User: Which surface of the target, a carrier domain-containing protein from Streptomyces, does this 80-residue minibinder cover?
Target sequence: MTHTLLDTPHFTGIGRRTSDGRHVVAVSLRSYLSVPEIRAALAETLGEEAGGAGAAGETEFVVLHADEAVDADAVSDTRLATGRLHVMRTPGSEVETSLAERVVSMMTEDAVVSMTDSVADLGGDSLMCLELSEAFIGQWGVEIDPVEIFRANSLKELAEDIEARQ
Starting binder sequence: RREEIERDFRRILEYFERRERGGRRYPAEDIFEFFDFFFDREFKRFLDRDPEFRRLRREARDFFSAREIYEDYFEFFFGR

Backbone model:
Amino acid sequence: MTHTLLDTPHFTGIGRRTSDGRHVVAVSLRSYLSVPEIRAALAETLGEEAGGAGAAGETEFVVLHADEAVDADAVSDTRLATGRLHVMRTPGSEVETSLAERVVSMMTEDAVVSMTDSVADLGGDSLMCLELSEAFIGQWGVEIDPVEIFRANSLKELAEDIEARQ
Amino acid sequence: RREEIERDFRRILEYFERRERGGRRYPAEDIFEFFDFFFDREFKRFLDRDPEFRRLRREARDFFSAREIYEDYFEFFFGR
């Protein structure tokens, strides 16, 4: 299922790669989208994988830089190994579940978040990091510095930090 | 929009001030990176193009130095 570049409202380039049994989509964006928005756009664009949000959330992808070439085979094995690969990982603990729910409550739509997403991936900024820091005190009695939240590579990392400090 | 940005800017500064007075020590670069993630492109571009800001950022060591720099530039850019 290849979608033409010129027909997509969200992407200037879309390519699909299979390597070692892994199906990865490389995308180039027309304009900024958060990672959850990219997932929704991929579900909309690729539609046929599962016919629903769950299938969209399972698509693994990498976002190409604006100056990278885009074609069906653009994603090299090296890029997959060294690039930021976005995968879908649902919450696996009570803290992870509560954290994901809190994060979704701060977003404007019914966003589907992955525990692999960072605050930046979610489209958040430093104010969101401050608000999360305050929320962690209220919800778990744990003080995690907003700079640490900003630098966390994923919500999973934050959940582990919360669990360690409880 | 200016009032909203100023309120959020002050809220962030007040948080870090409380942490510093409570014993937390922030390297200035942590504060600069945190504000890189806060301010919009227009203000960030203004700062990045200013040779004096680049010098001050390179030389600043702690939160209080970074705060003074941002307070001065915020007032200049968003002030009257």

Model: It covers a greasy patch with a charged rim. The target's Val119, Ala120, Leu127, Cys129, Leu130, Pro146, Val147 and Phe150 supply the grease. Around them lie acidic Asp125, Glu131, Glu134, Glu143 and Asp145, plus one basic residue, Arg151. Ser126 sits in the middle; in carrier domains, the serine of this motif typically holds the phosphopantetheine arm. The binder reaches the patch with helix 1, helix 2 and the loop between them. Structures and outcomes here are all computed, not measured: each effect comes from comparing a prediction model's interface scores.

User: Start with p.Arg11Asn. What does the old residue do?

Model: Arg11, on the binder's helix 1, lies against target Leu130 and forms salt bridges with Glu131 and Glu134. The mutant is inferior to the baseline by the score, so Arg11 stays. Asn11 has no steady target contact. Neighboring Ile12, Phe34 and Phe38 gain contacts with target leucines, but a backbone hydrogen bond between Phe37 and Ser126 disappears. Probably the short, neutral side chain cannot replace a positive charge facing two acids.

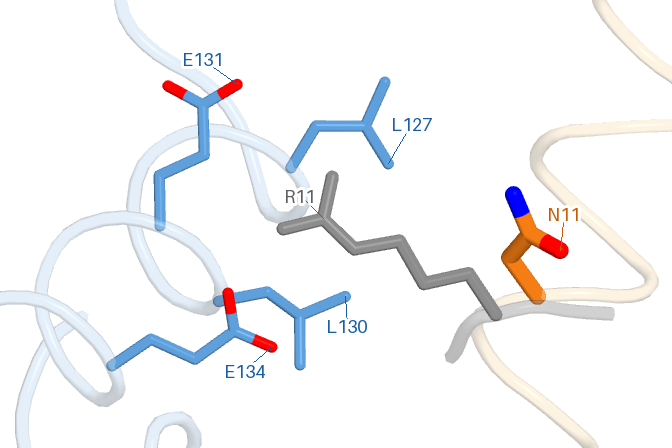
Close-up of p.Arg11Asn, with the old side chain gray, the new one orange and target residues Leu127, Leu130, Glu131 and Glu134 blue. Dashes in these pictures mark polar contacts in a single prediction; the text goes by what most predictions agree on, which may be fewer bonds.

User: Now a double mutant, p.Arg19Met/p.Phe38Asp.

Model: Arg19, late in helix 1, forms salt bridges with the target's Glu143 and Asp145. Phe38, on helix 2, only grazes Ser126. This pair is much less likely to bind, by the model, and the baseline is unchanged. Met19 now rests on Val147. The Asp38 side chain hydrogen-bonds to Ser126 but also sits near Asp125, a like charge. The whole pose shifts, and Arg11 loses Leu130 and Glu131. Swapping a positive charge for a neutral one and adding a negative one probably both suit this acidic rim poorly, though the pair cannot apportion the blame.

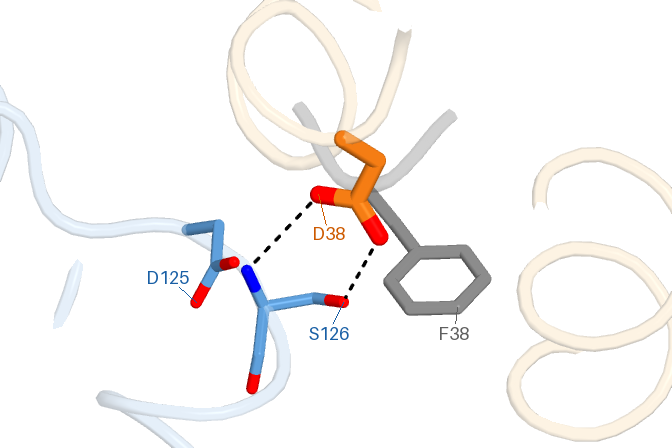
Close-up of p.Phe38Asp, with target residues Asp125 and Ser126.

User: What about p.Tyr26Val/p.Phe38Ile?

Model: Tyr26 sits in the loop between helices 1 and 2, where it contacts the target's Asp145 and hydrogen-bonds to it. Phe38 is the same light contact with Ser126 as before. Predicted affinity is far lower, and the baseline stands. The model no longer places the binder with confidence, so there are no new contacts to interpret. Valine cannot make tyrosine's side-chain hydrogen bond, which may matter, but this mutant alone does not separate the two changes.

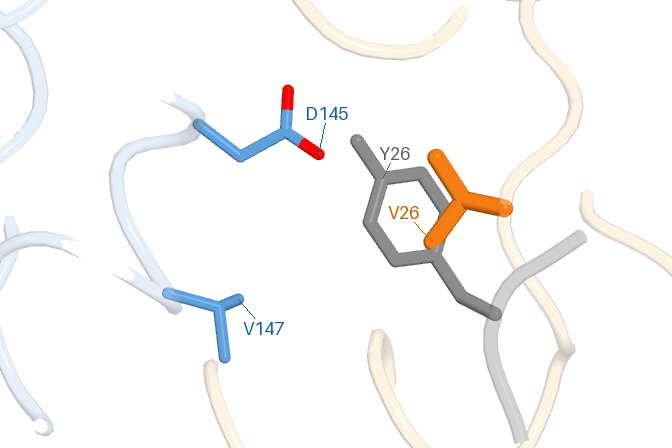
Close-up of p.Tyr26Val, with target residues Asp145 and Val147.

User: And p.Tyr15Leu/p.Phe37Asp?

Model: Tyr15, on helix 1, touches target Leu130 and Pro146. Phe37, on helix 2, is more deeply engaged: it meets Val119, Ala120, Gly124, Asp125, Ser126 and Phe150. The calculation strongly disfavors the pair, which is not carried forward. Leu15 keeps Pro146 only. Asp37 hydrogen-bonds to Ser126 through its side chain but keeps only Asp125 and Ser126 of the old surroundings. A likely reason is that a small, charged group is a poor substitute for a large aromatic one in a greasy pocket; how much Leu15 contributes is unknown.

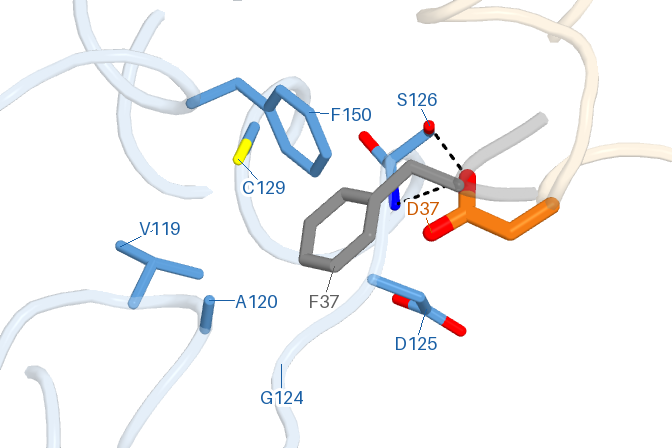
Close-up of p.Phe37Asp, with target residues Val119, Ala120, Gly124, Asp125, Ser126, Cys129 and Phe150.

User: Try p.Tyr26Val by itself, then.

Model: The residue at stake is again the loop tyrosine, with its contact and hydrogen bond to the target's Asp145. On its own, the change is inferior by a wide margin, by the score, and the baseline keeps Tyr26. Once more the model finds no pose it trusts. So this change is enough to spoil the prediction without any help from position 38. Loss of the polar, aromatic side chain beside Asp145 is the plausible cause.

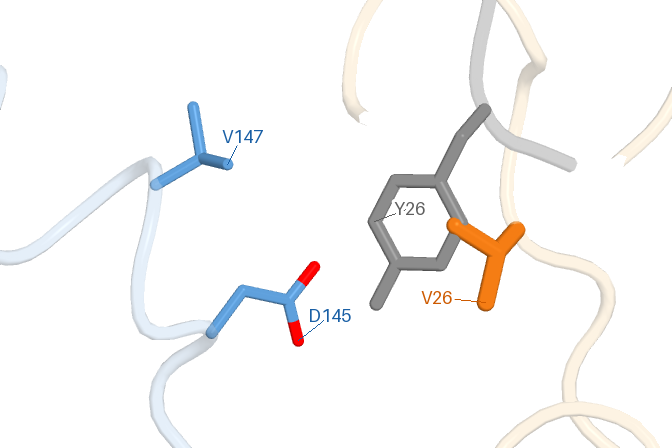
Close-up of p.Tyr26Val as a single change, with target residues Asp145 and Val147.

User: Next, p.Arg19Val/p.Glu33Leu.

Model: Arg19 holds its salt bridges to target Glu143 and Asp145. Glu33, on helix 2, lies against Phe150 and forms a salt bridge with Arg151. The mutant is less likely to bind, by the model, so neither change is kept. Val19 touches nothing steadily, while Leu33 retains Phe150 but not the salt bridge. The pair gives up charge pairing at both ends of the site, which probably costs more than the added grease returns.

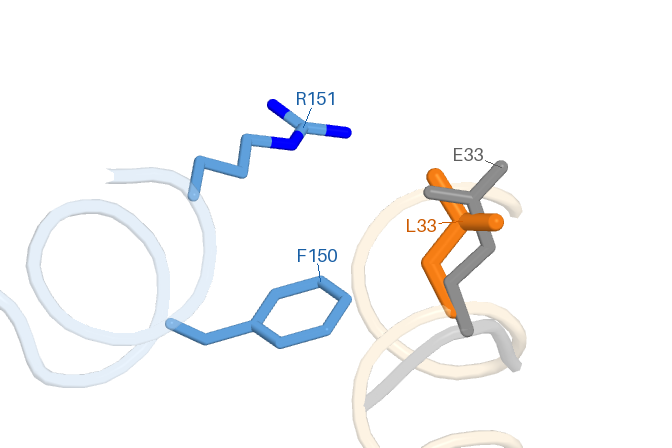
Close-up of p.Glu33Leu, with target residues Phe150 and Arg151.

User: And p.Arg11Gln/p.Glu33Val?

Model: Here Arg11 faces the target's Glu131 and Glu134 beside Leu130, and Glu33 pairs with Arg151 beside Phe150. Predicted affinity is much lower, and the baseline remains as it was. No trustworthy pose emerges, so the new side chains have no contacts to read. Both replacements are uncharged, and lost charge pairing is a reasonable suspicion, with the two shares unresolved.

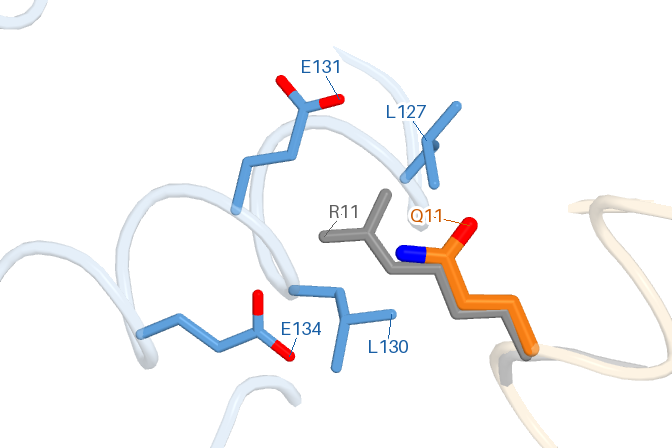
Close-up of p.Arg11Gln, with target residues Leu127, Leu130, Glu131 and Glu134.

User: Consider p.Arg41Glu, which reverses a charge.

Model: Arg41 is on the binder's helix 3 and has no steady contact with the target. The change is favored by the calculation, and p.Arg41Glu joins the baseline. Glu41 does not touch the target either, so the contacts do not explain the gain.

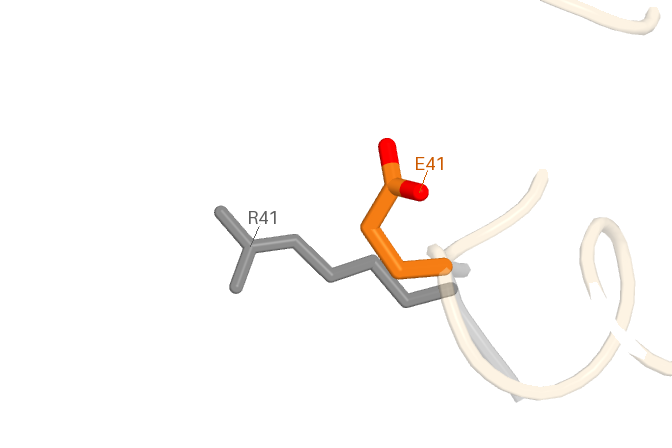
Close-up of p.Arg41Glu, where no target residue is close enough to be drawn.

User: On that new baseline, what does p.Phe16Ala/p.Phe38Leu do?

Model: Phe16, on helix 1, rests on the target's Val147; Phe38 lightly brushes Asp125 and Ser126. The double mutant is far inferior by the score, and both phenylalanines stay. The model again has no confident placement. Alanine offers much less surface to Val147, which could contribute, but the effect of Leu38 is not isolated.

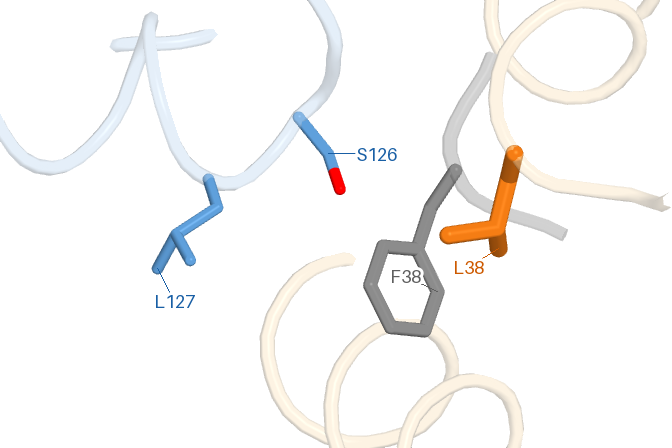
Close-up of p.Phe38Leu, with target residues Ser126 and Leu127.

User: p.Glu33Asp keeps the charge. How does it fare?

Model: Glu33 touches target Phe150 and forms a salt bridge with Arg151. The mutant scores about level with the baseline, which keeps glutamate. Asp33 makes the same two interactions, so the match is unsurprising: the negative charge survives the shorter side chain.

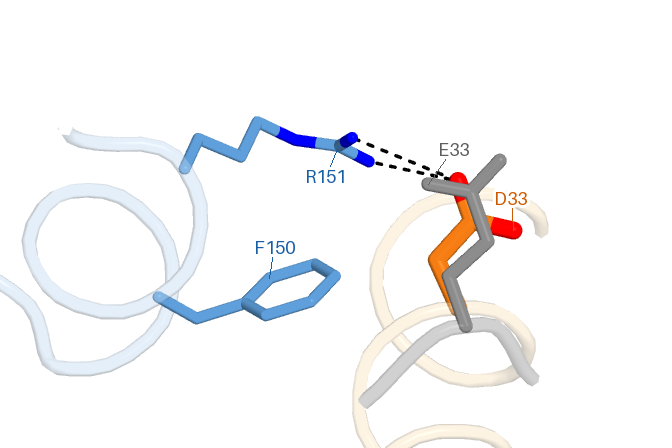
Close-up of p.Glu33Asp, with target residues Phe150 and Arg151.

User: Now p.Ile12Leu/p.Phe32Leu.

Model: Ile12, on helix 1, makes only slight contact with the target's Leu130, and Phe32, on helix 2, has no steady target contact. The pair is more likely to bind, by the model, and both changes enter the baseline alongside p.Arg41Glu. Leu12 now sits against Ser126 and Leu130, while Leu32 still touches nothing. Phe38 gains a hydrogen bond from its backbone to Ser126, and Phe37 loses its own. Better greasy contact at position 12 may help, but Leu32 could also play a part.

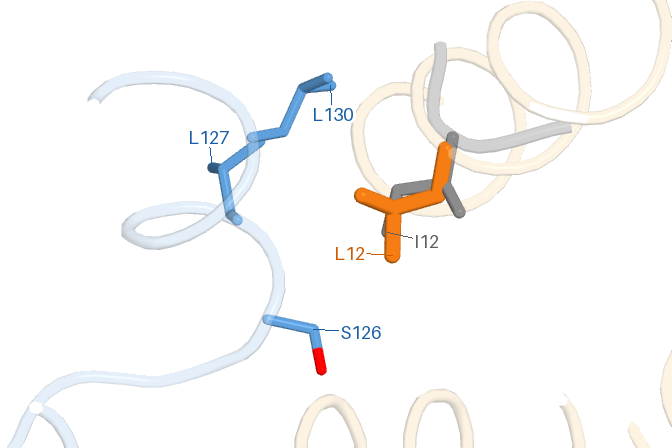
Close-up of p.Ile12Leu, with target residues Ser126, Leu127 and Leu130.

User: What of p.Ile69Pro, away from the interface?

Model: Ile69 lies in the binder's helix 5 and does not touch the target. Even so, predicted affinity drops sharply, and the change is left out. Pro69 has no target contact either; the one recorded loss is Phe37's touch on Cys129. Proline generally disrupts helices, so damage to the binder's own fold is a likely explanation.

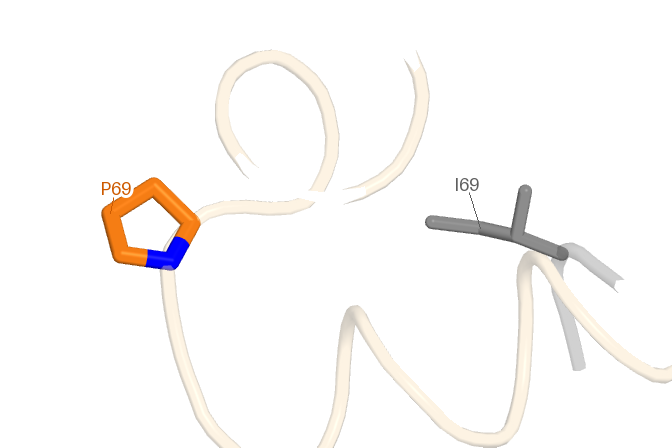
Close-up of p.Ile69Pro, the old binder laid onto the new pose, with no target residue close enough to be drawn.

User: And p.Asp30Ala/p.Phe37Ala?

Model: Asp30, on helix 2, touches target Val147 and forms a salt bridge with Arg151. Phe37 spans Val119, Ala120, Gly124, Asp125, Ser126, Cys129 and Phe150. The mutant is heavily disfavored by the calculation, so the baseline holds. Ala30 has only faint contact with Val147 and Arg151, and Ala37 keeps just Phe150. The pair loses both a charge and a large aromatic ring, either of which could be costly.

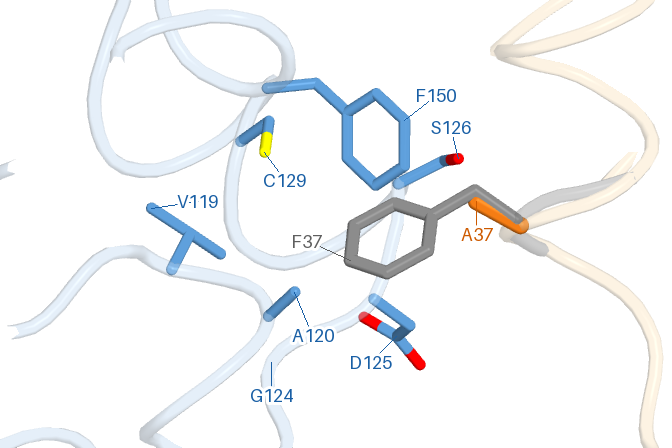
Close-up of p.Phe37Ala, with target residues Val119, Ala120, Gly124, Asp125, Ser126, Cys129 and Phe150.

User: Does p.Glu33Asp behave differently on the current baseline?

Model: Glu33 still has its contact with the target's Phe150 and its salt bridge to Arg151. The result is again roughly even, and glutamate remains. Asp33 keeps both interactions and leans on Arg151 as well. Either acid seems able to serve here.

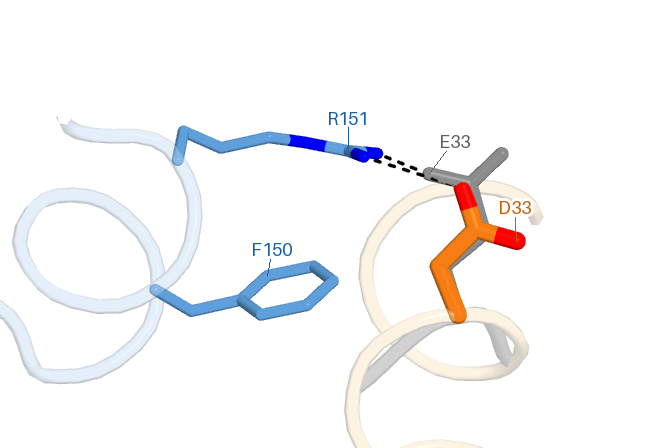
Close-up of p.Glu33Asp on the later baseline, with target residues Phe150 and Arg151.

User: How about p.Phe76Glu?

Model: Phe76 is on helix 5, without a steady target contact. By the score, the mutant is neither superior nor inferior to any real degree, and it is not adopted. Glu76 makes no target contact, which fits the lack of effect.

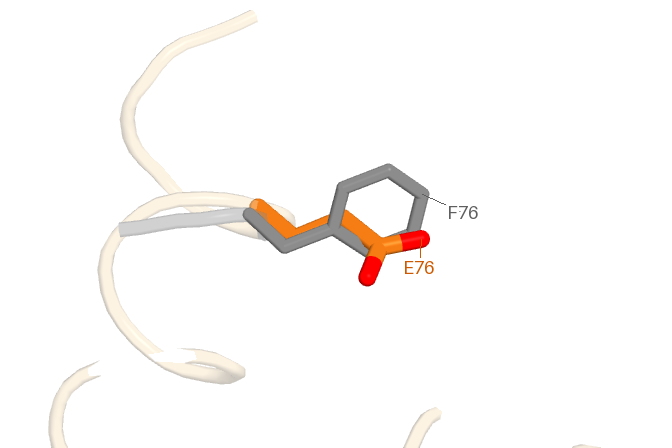
Close-up of p.Phe76Glu, where no target residue is close enough to be drawn.

User: And p.Phe64Gly, on the same helix?

Model: Phe64 is likewise clear of the target. The model rates binding as about equally likely, and the baseline keeps phenylalanine. Gly64 touches nothing on the target, so the interface offers no reason for a change.

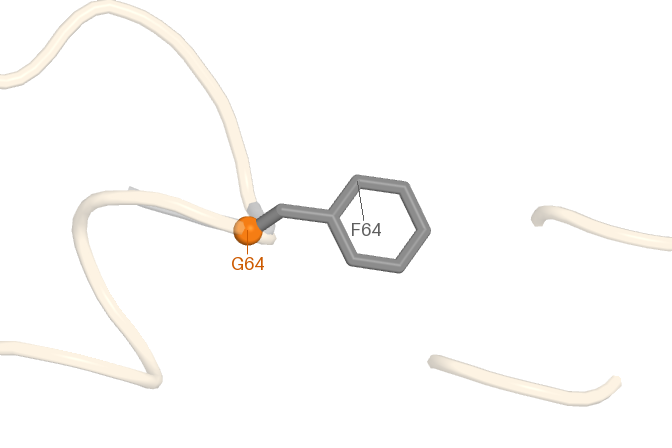
Close-up of p.Phe64Gly, where no target residue is close enough to be drawn.

User: p.Phe37Tyr adds only a hydroxyl. What happens?

Model: Phe37 has its broad set of contacts, from the target's Val119 and Ala120 through Cys129 to Phe150. Predicted affinity is lower, and Phe37 stays. Tyr37 retains only Phe150. The added polar group probably fits poorly in these largely greasy surroundings, even though the ring is preserved.

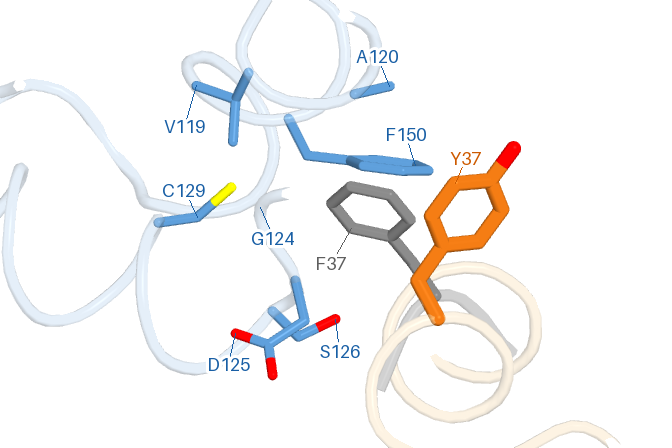
Close-up of p.Phe37Tyr, with target residues Val119, Ala120, Gly124, Asp125, Ser126, Cys129 and Phe150.

User: Finally, p.Phe34Met.

Model: Phe34, on helix 2, meets target Ser126, Cys129, Pro146, Val147 and Phe150, and its backbone hydrogen-bonds to Ser126. The calculation sees little difference, so the baseline is retained. Met34 keeps the backbone bond and every contact but Cys129, though Leu12 loses Leu130 and Phe38 its backbone bond. Another large, greasy side chain appears to be an adequate stand-in.

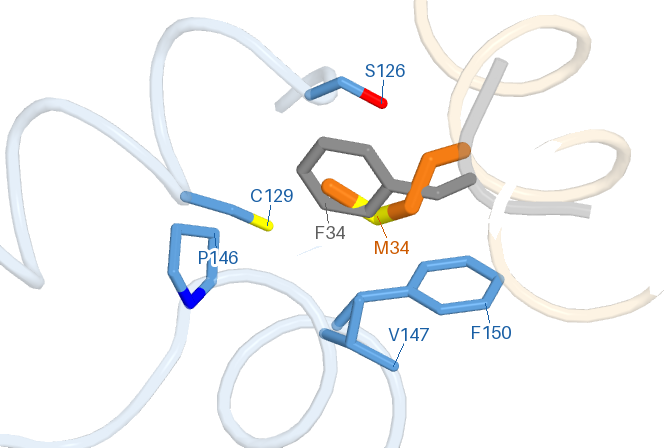
Close-up of p.Phe34Met, with target residues Ser126, Cys129, Pro146, Val147 and Phe150.

User: Which design is best overall?

Model: The one carrying p.Ile12Leu/p.Phe32Leu/p.Arg41Glu, which is far superior to the start by the score. Whether it really binds is unknown.
Final binder sequence: RREEIERDFRRLLEYFERRERGGRRYPAEDILEFFDFFFDEEFKRFLDRDPEFRRLRREARDFFSAREIYEDYFEFFFGR

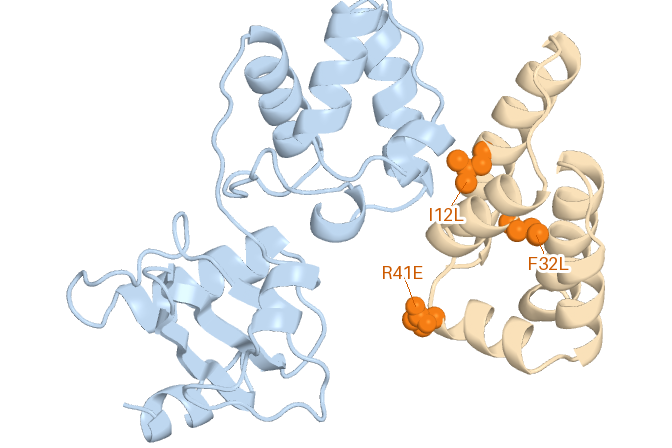
The whole final complex, target pale blue and binder pale orange, with the side chains that differ from the start as orange spheres.

User: So what does this target want from a binder?

Model: The predictions favor a greasy center with matched charges around it. Position 37 calls for phenylalanine: tyrosine alone is worse, and aspartate and alanine fall in poor pairs. Position 34 needs a large greasy side chain, either phenylalanine or methionine. Leucine at 12 looks helpful, though it is tested only together with Leu32. Tyrosine at 26, beside the target's Asp145, should stay.

On the rim, arginine at 11 suits Glu131 and Glu134, and an acid at 33, glutamate or aspartate, suits Arg151. Arginine at 19 and aspartate at 30 appear useful for the same reason, but their replacements are tested only in pairs, as is the loss of Phe16. Avoid putting polar or small groups in the greasy center, stripping charge from the rim, or placing proline within a supporting helix. Positions away from the target can matter too, as 41 and 69 show, even when contacts cannot say why.